# Designing a minibinder against a tautomerase family protein

The target is a tautomerase family protein from Alphaproteobacteria.

Target sequence: MPFVSIKYVAENLARDGEGKKNRIADRVATALSEEMGLSKGDVWVTFEGVPAADFYVGPDSVAAIRARKT

Starting binder sequence: SSSSSLDNNVEITLTLRLGDDDDDVVAVVKMYATGGTVRVTVTITDGDDDDDDDVRRVEVSVEASDDFDVFLLLVIELLRKIINIVVWWLKKKK

Modelled complex:
């Protein structure tokens, strides 16, 4: 069955993260169910948040990059 | 200040498995979204093909948004379009 993995900087959804994830997962499941003729329950979506301190762009963590942007 | 919305990084991986019986076709859609750019890679692996996996790469500009929610929703709408194309393509390769 369709399996969707969403990797993102965890702090980006920290505020109201459950509500936001619910809406996003529903949109993804709806898109797959409509295009493939599947039940929404056949779609698996995971949210794999990575702390900004652990998410690197080249040699710099997102946490370090954001700290320099004030 | 900065163009802070441009460090909104997300990777979306969609794995589709079709032909579970004798012909296991897998499509993997990877979307790397950062700033106003989304790179999409679609890889279709078909066990009965002698060629390399079919790989399609597309770079699409999306509107930058300060709000990650809005940005992610735009990426999801693009994903919907890509799913439609991939499903159509998989029907052709059956």

All structures and binding effects here are computed by a model, not measured.

## 1. Mutant S2D, L14Y

Problem: What do the loop substitution S2D and the strand substitution L14Y do to the starting binder, our first baseline?

Solution: The mutant scores far below the baseline, and the model cannot place it reliably. Binder S2 has no steady partner, whereas L14 rests against target L32. A bulky, polar tyrosine may not fit that hydrophobic spot, though neither substitution is tested alone.

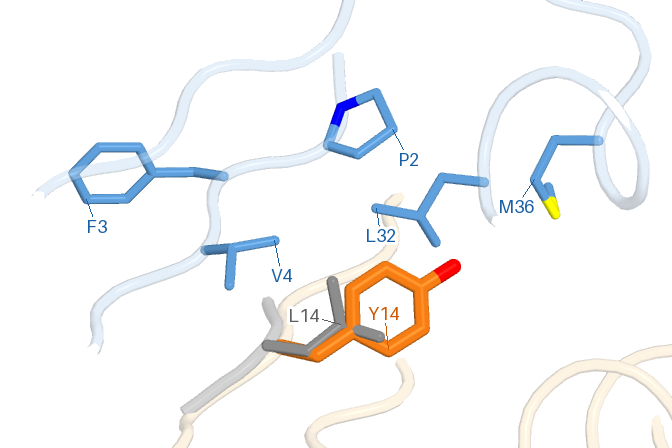
L14Y near target P2, V4, L32 and M36, with the old side chain gray, the new one orange and target residues blue. The close-ups each come from a single predicted structure, whose polar contacts are dashed; only those that persist from model to model count as bonds in the text.

## 2. Mutant D7G, N8P

Problem: How does the binder fare with D7G and N8P, just before its first strand?

Solution: The modelled interaction gets much weaker, and the binding position becomes uncertain. Binder D7 forms salt bridges with target R66 and K69, while N8 only grazes target N12 and R66. Glycine removes the charge, and placing it beside a rigid proline may reshape the loop.

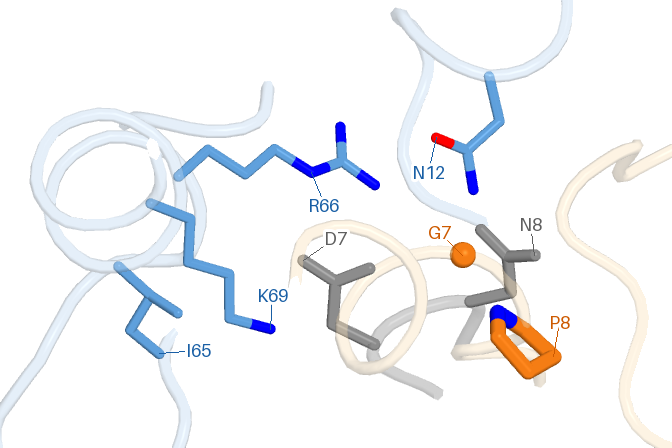
D7G and N8P, laid onto the earlier pose, near target N12, R66 and K69.

## 3. Mutant I12N, L72I

Problem: What follows from I12N in the binder's strand and L72I in its helix?

Solution: This pair comes out far behind in the prediction, without a dependable pose. In the baseline, binder I12 lies against target I6, and binder L72 against target I24. Asparagine brings a polar group to a hydrophobic contact, and isoleucine branches closer to the helix backbone than leucine. Either could disturb the fit.

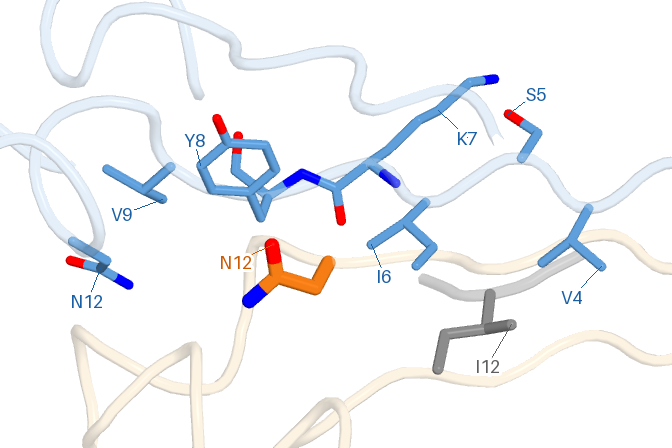
I12N, laid onto the earlier pose, beside target residues V4 through V9.

## 4. Mutant D7E, L72F

Problem: What is the effect of lengthening the loop acid with D7E and enlarging a helix residue with L72F?

Solution: The combination is computed to be strongly unfavorable. Binder E7 keeps the salt bridges to target R66 and K69 and also leans on R66. Binder F72 retains target I24 and reaches I6. These contacts do not explain the drop, although the larger ring may strain the packing.

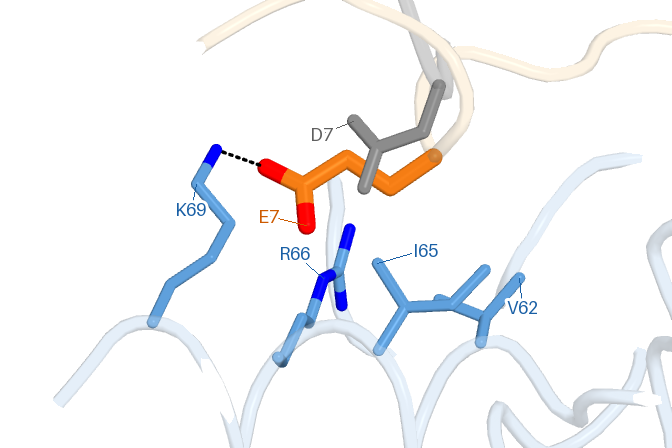
D7E near target V62, I65, R66 and K69.

## 5. Mutant D69E, N84R

Problem: How do D69E and N84R, toward opposite ends of the binder's helix, affect the complex?

Solution: They are predicted to stabilize it. The longer binder E69 trades a salt bridge with target K20 for one with R23, stays against K20 and reaches I24. Binder R84 turns a hydrogen bond to target E35 into a salt bridge. Better reach and charge pairing plausibly help, and both substitutions enter the baseline.

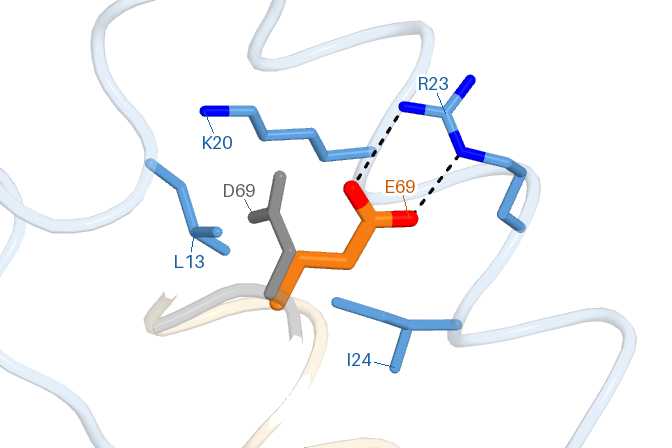
D69E near target K20, R23 and I24.

## 6. Mutant I12N, L72F

Problem: What happens when the binder carries I12N together with L72F?

Solution: The modelled interaction weakens sharply, and no trustworthy pose emerges. The substitutions alter the binder's hydrophobic contacts with target I6 and I24. Each has already appeared in a poorly scoring pair, so this result cannot separate their effects.

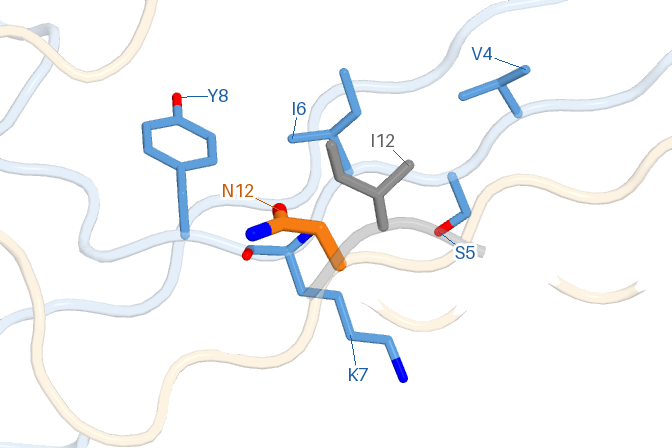
I12N, laid onto the earlier pose, near target V4, I6 and Y8.

## 7. Mutant L6D, L16S

Problem: What comes of replacing two binder leucines, with L6D in the loop and L16S in the strand?

Solution: The mutant comes out ahead in the prediction and becomes the baseline. Binder L6 has no lasting contact, but D6 forms a salt bridge with target K69. The smaller S16 keeps target P2 and gives up M36. Elsewhere, binder L14 gains target P2 and binder I83 loses target E35. The new charge pair may outweigh the lost packing.

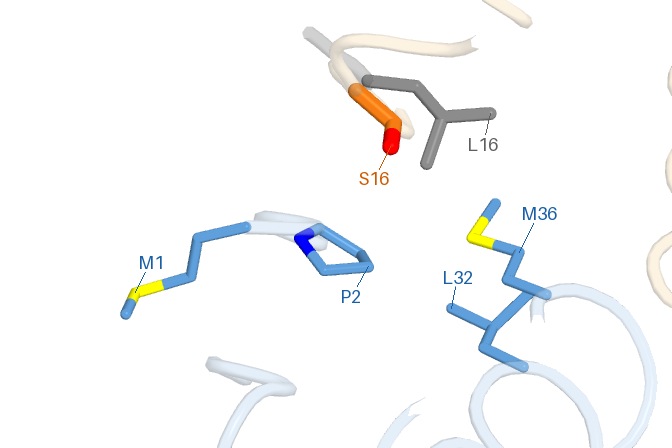
L16S near target P2, L32 and M36.

## 8. Mutant E11Q, I83E

Problem: How does the binder respond to losing a strand charge through E11Q and gaining a helix charge through I83E?

Solution: It scores well below the baseline. Binder Q11 keeps the backbone hydrogen bond to target K7 but loses the salt bridge and side-chain packing. Binder E83 keeps target M36 but leaves hydrophobic L32 for acidic E35, probably a poor neighbor for another acid. Binder L14 and S16 also lose target V4 and P2, respectively.

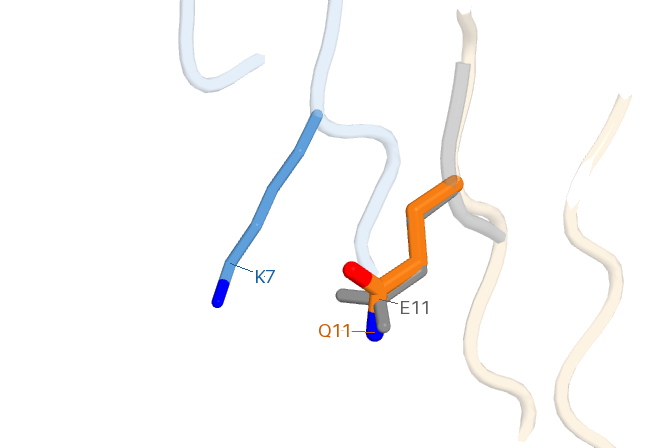
E11Q beside target K7.

## 9. Mutant E69W, R84H

Problem: What do the ring-bearing substitutions E69W and R84H do in the binder's helix?

Solution: The modelled interaction gets weaker. Binder W69 lies against target K20, R23 and I24 but cannot form the salt bridge to R23. Binder H84 offers target E35 a hydrogen bond in place of a salt bridge. Binder I83 gains target E35, while I76 and R80 lose packing against target R27 and E35, respectively. Ring contacts seem not to replace the charge pairs.

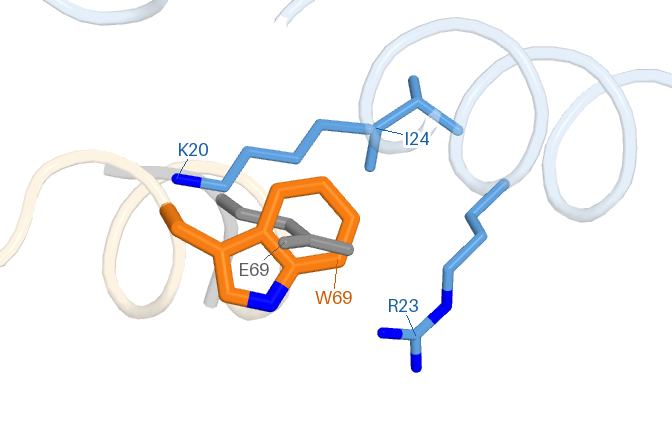
E69W near target K20, R23 and I24.

## 10. Mutant S3R, N9D

Problem: What results from S3R in the binder's opening loop and N9D in its strand?

Solution: The mutant scores about level with the baseline, which stays. Binder position 3 has no steady partner either way, and the similarly sized D9 touches target F55 just as N9 does. Binder D6 loses its salt bridge to target K69 with no evident net cost.

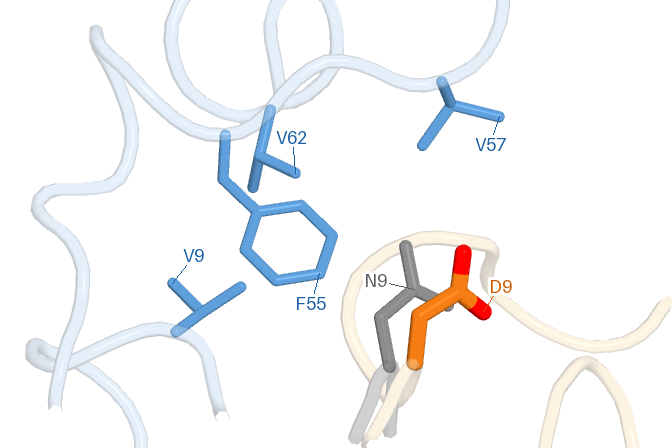
N9D near target F55 and V57.

## 11. Mutant E11R, L72F

Problem: How does reversing a strand charge with E11R, alongside L72F, affect the binder?

Solution: The pair is predicted to destabilize the complex greatly, leaving the pose in doubt. Arginine replaces the acid that pairs with target K7 and could repel that lysine. However, L72F, at the contact with target I24, recurs in poorly scoring mutants and may contribute too.

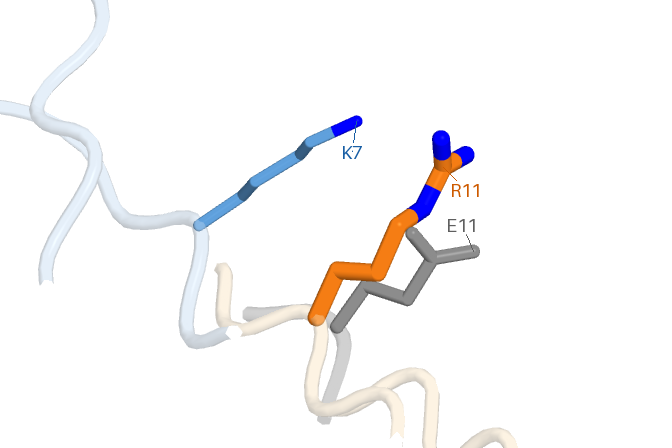
E11R beside target K7.

## 12. Mutant L14M, I83Y

Problem: What is the result of L14M in the binder's strand and I83Y in its helix?

Solution: The mutant falls behind in the prediction. Binder M14 keeps target V4 and L32 but exchanges P2 for M36. Binder Y83 keeps target M36 but shifts from L32 to E35. Branched aliphatic side chains may fit this hydrophobic patch better than flexible methionine or bulky tyrosine.

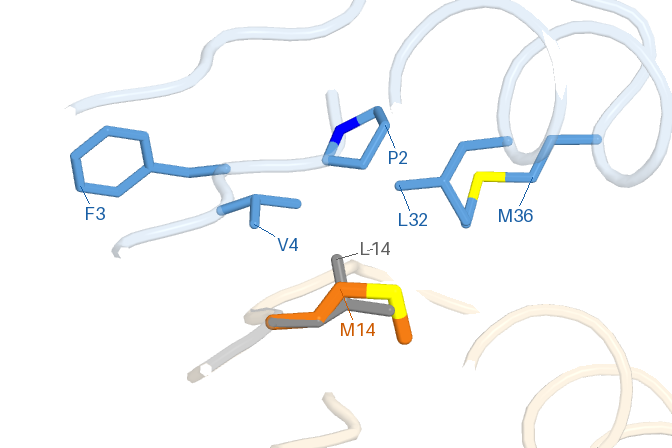
L14M near target P2, V4, L32 and M36.

## 13. Mutant N9A, E69R

Problem: What happens with N9A in the binder's strand and E69R in its helix?

Solution: These substitutions are computed to be unfavorable. Binder A9 still touches target F55, but R69 puts a positive charge near target K20 and R23, losing the salt bridge and the I24 contact. Binder L14, L73 and I76 also lose target V4, I24 and R27, respectively. Repulsion is a plausible cause.

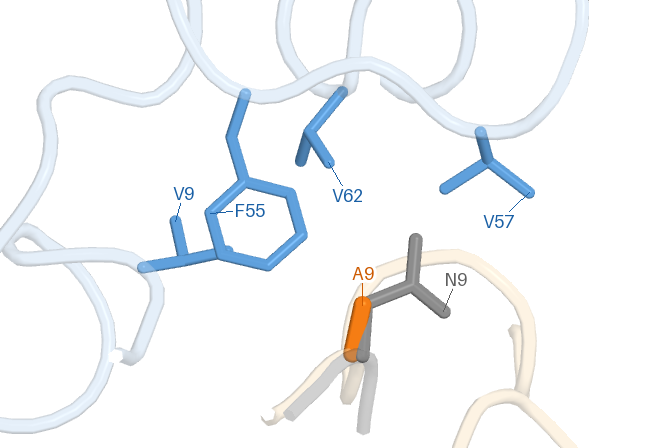
N9A near target F55 and V57.

## 14. Mutant L14P, L73V

Problem: How does the binder fare with L14P in the strand and L73V in the helix?

Solution: It scores far below the baseline and has no reliable placement. Binder L14 nestles against target P2, V4 and L32, and L73 against target I24 and R27. Proline tends to distort strands, while valine is shorter than leucine and less suited to helices, so both could contribute.

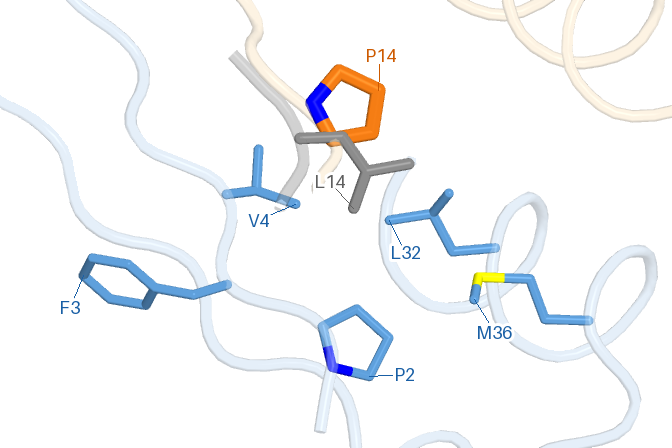
L14P near target P2, V4 and L32.

## 15. Mutant D7N, N9L

Problem: What follows from D7N in the binder's loop and N9L in its strand?

Solution: The modelled interaction gets stronger, and both substitutions join the baseline. Binder L9 keeps target F55 and adds V57, a hydrophobic pair that should suit leucine. This may outweigh two losses: binder N7 only brushes target R66, giving up the salt bridge, and binder V10 leaves target Y8.

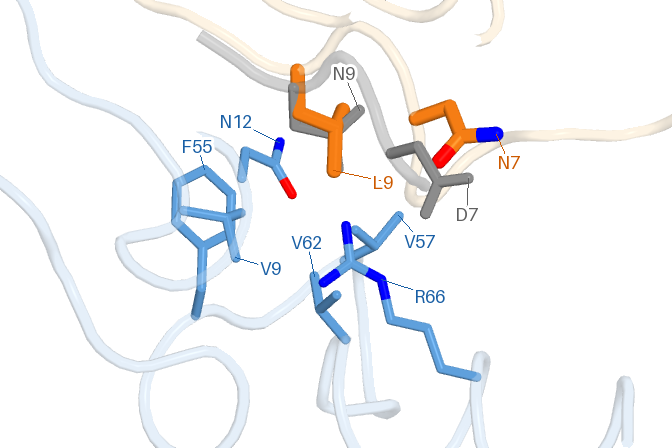
N9L and D7N near target F55, V57 and R66.

## 16. Mutant L72Y, R80H

Problem: What do the helix substitutions L72Y and R80H do to the complex?

Solution: They are predicted to destabilize it severely, and the pose is uncertain. Tyrosine may crowd the spot where binder L72 meets target I24. Binder R80 lies along target A31 and forms salt bridges with E34 and E35, which a shorter, mostly neutral histidine is unlikely to reproduce.

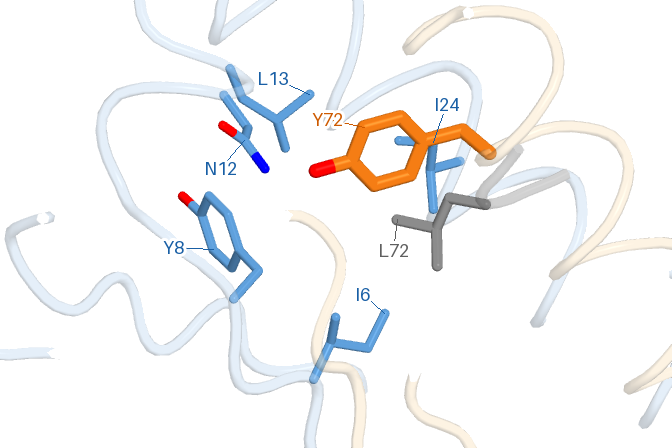
L72Y, laid onto the earlier pose, near target I6, Y8 and I24.

## 17. Mutant F68S, R80L

Problem: What is the effect of F68S and R80L in the binder's helix?

Solution: The mutant lands far behind in the prediction, with no convincing pose. Serine is probably too small to replace binder F68 against target Y8, N12 and L13. Leucine at position 80 cannot form salt bridges with target E34 and E35. Either loss could matter.

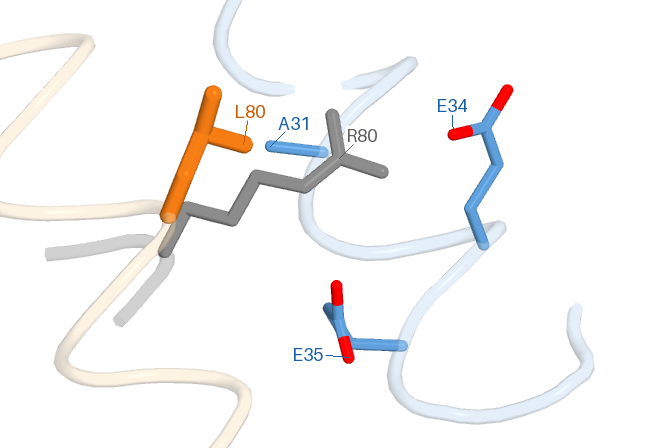
R80L, laid onto the earlier pose, near target A31, E34 and E35.

## 18. Mutant S5W, E11Y

Problem: How do two aromatics, S5W in the loop and E11Y in the strand, affect the binder?

Solution: The modelled interaction is essentially unchanged, so the baseline stays. Binder S5 only skims target K69, whereas W5 settles against target V57 and I65. Binder Y11 loses the salt bridge to target K7 but keeps the packing and backbone hydrogen bond. Gain and loss may cancel, or both may be small.

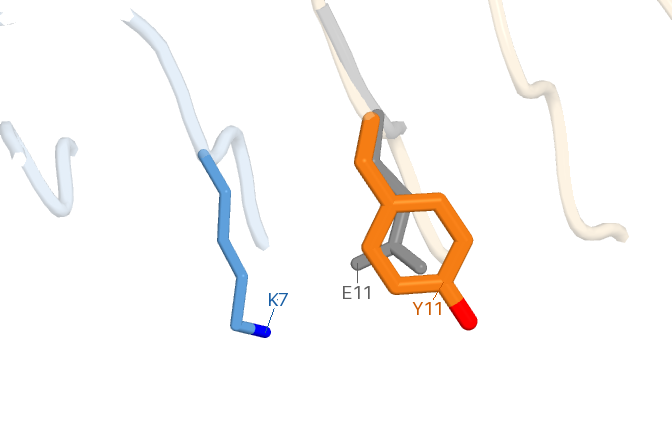
E11Y beside target K7.

## The final design

The best design carries L6D, D7N, N9L, L16S, D69E and N84R. It comes out far ahead of the start in the prediction, with a confidently modelled interface.

Final binder sequence: SSSSSDNNLVEITLTSRLGDDDDDVVAVVKMYATGGTVRVTVTITDGDDDDDDDVRRVEVSVEASDDFEVFLLLVIELLRKIIRIVVWWLKKKK

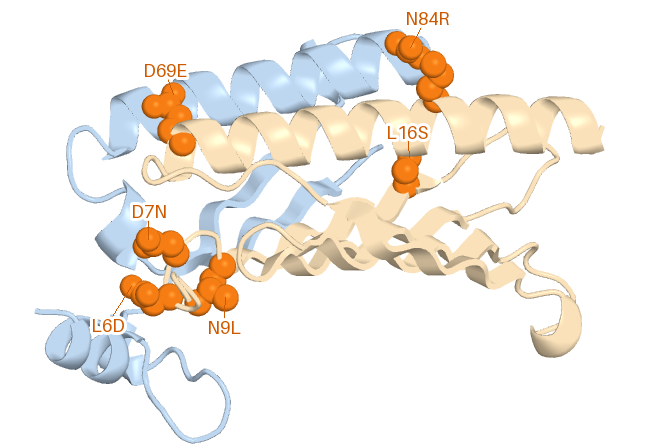
The final complex, with the target pale blue, the binder pale orange and the side chains that differ from the start as orange spheres.

## What this target wants from a binder

Substitutions come in pairs, so preferences at single positions are inferences. The predictions favor a binder strand whose positions 11, 13 and 15 form backbone hydrogen bonds with target K7, S5 and F3. Along it, they favor aliphatic side chains: L9 against target F55 and V57, I12 against I6, and L14 against P2, V4 and L32. A small serine suffices at binder position 16.

On the binder's helix, they favor F68 against target Y8, N12 and L13, with aliphatic L72, L73, I76 and I83 covering target I24, V28, L32 and M36.

Around these contacts, they favor complementary charges. Binder D6 pairs with target R66 and K69, E69 with R23, and E77 with R27. Binder R80 pairs with target E34 and E35, and R84 with E35. Binder E11 pairs with target K7, though tyrosine there is tolerated alongside S5W.

The predictions argue against like charges facing each other, removing the arginine at binder position 80, aromatics at 14, 72 or 83, polar or acidic residues at 12, 68 or 83, and proline in or just before the strand.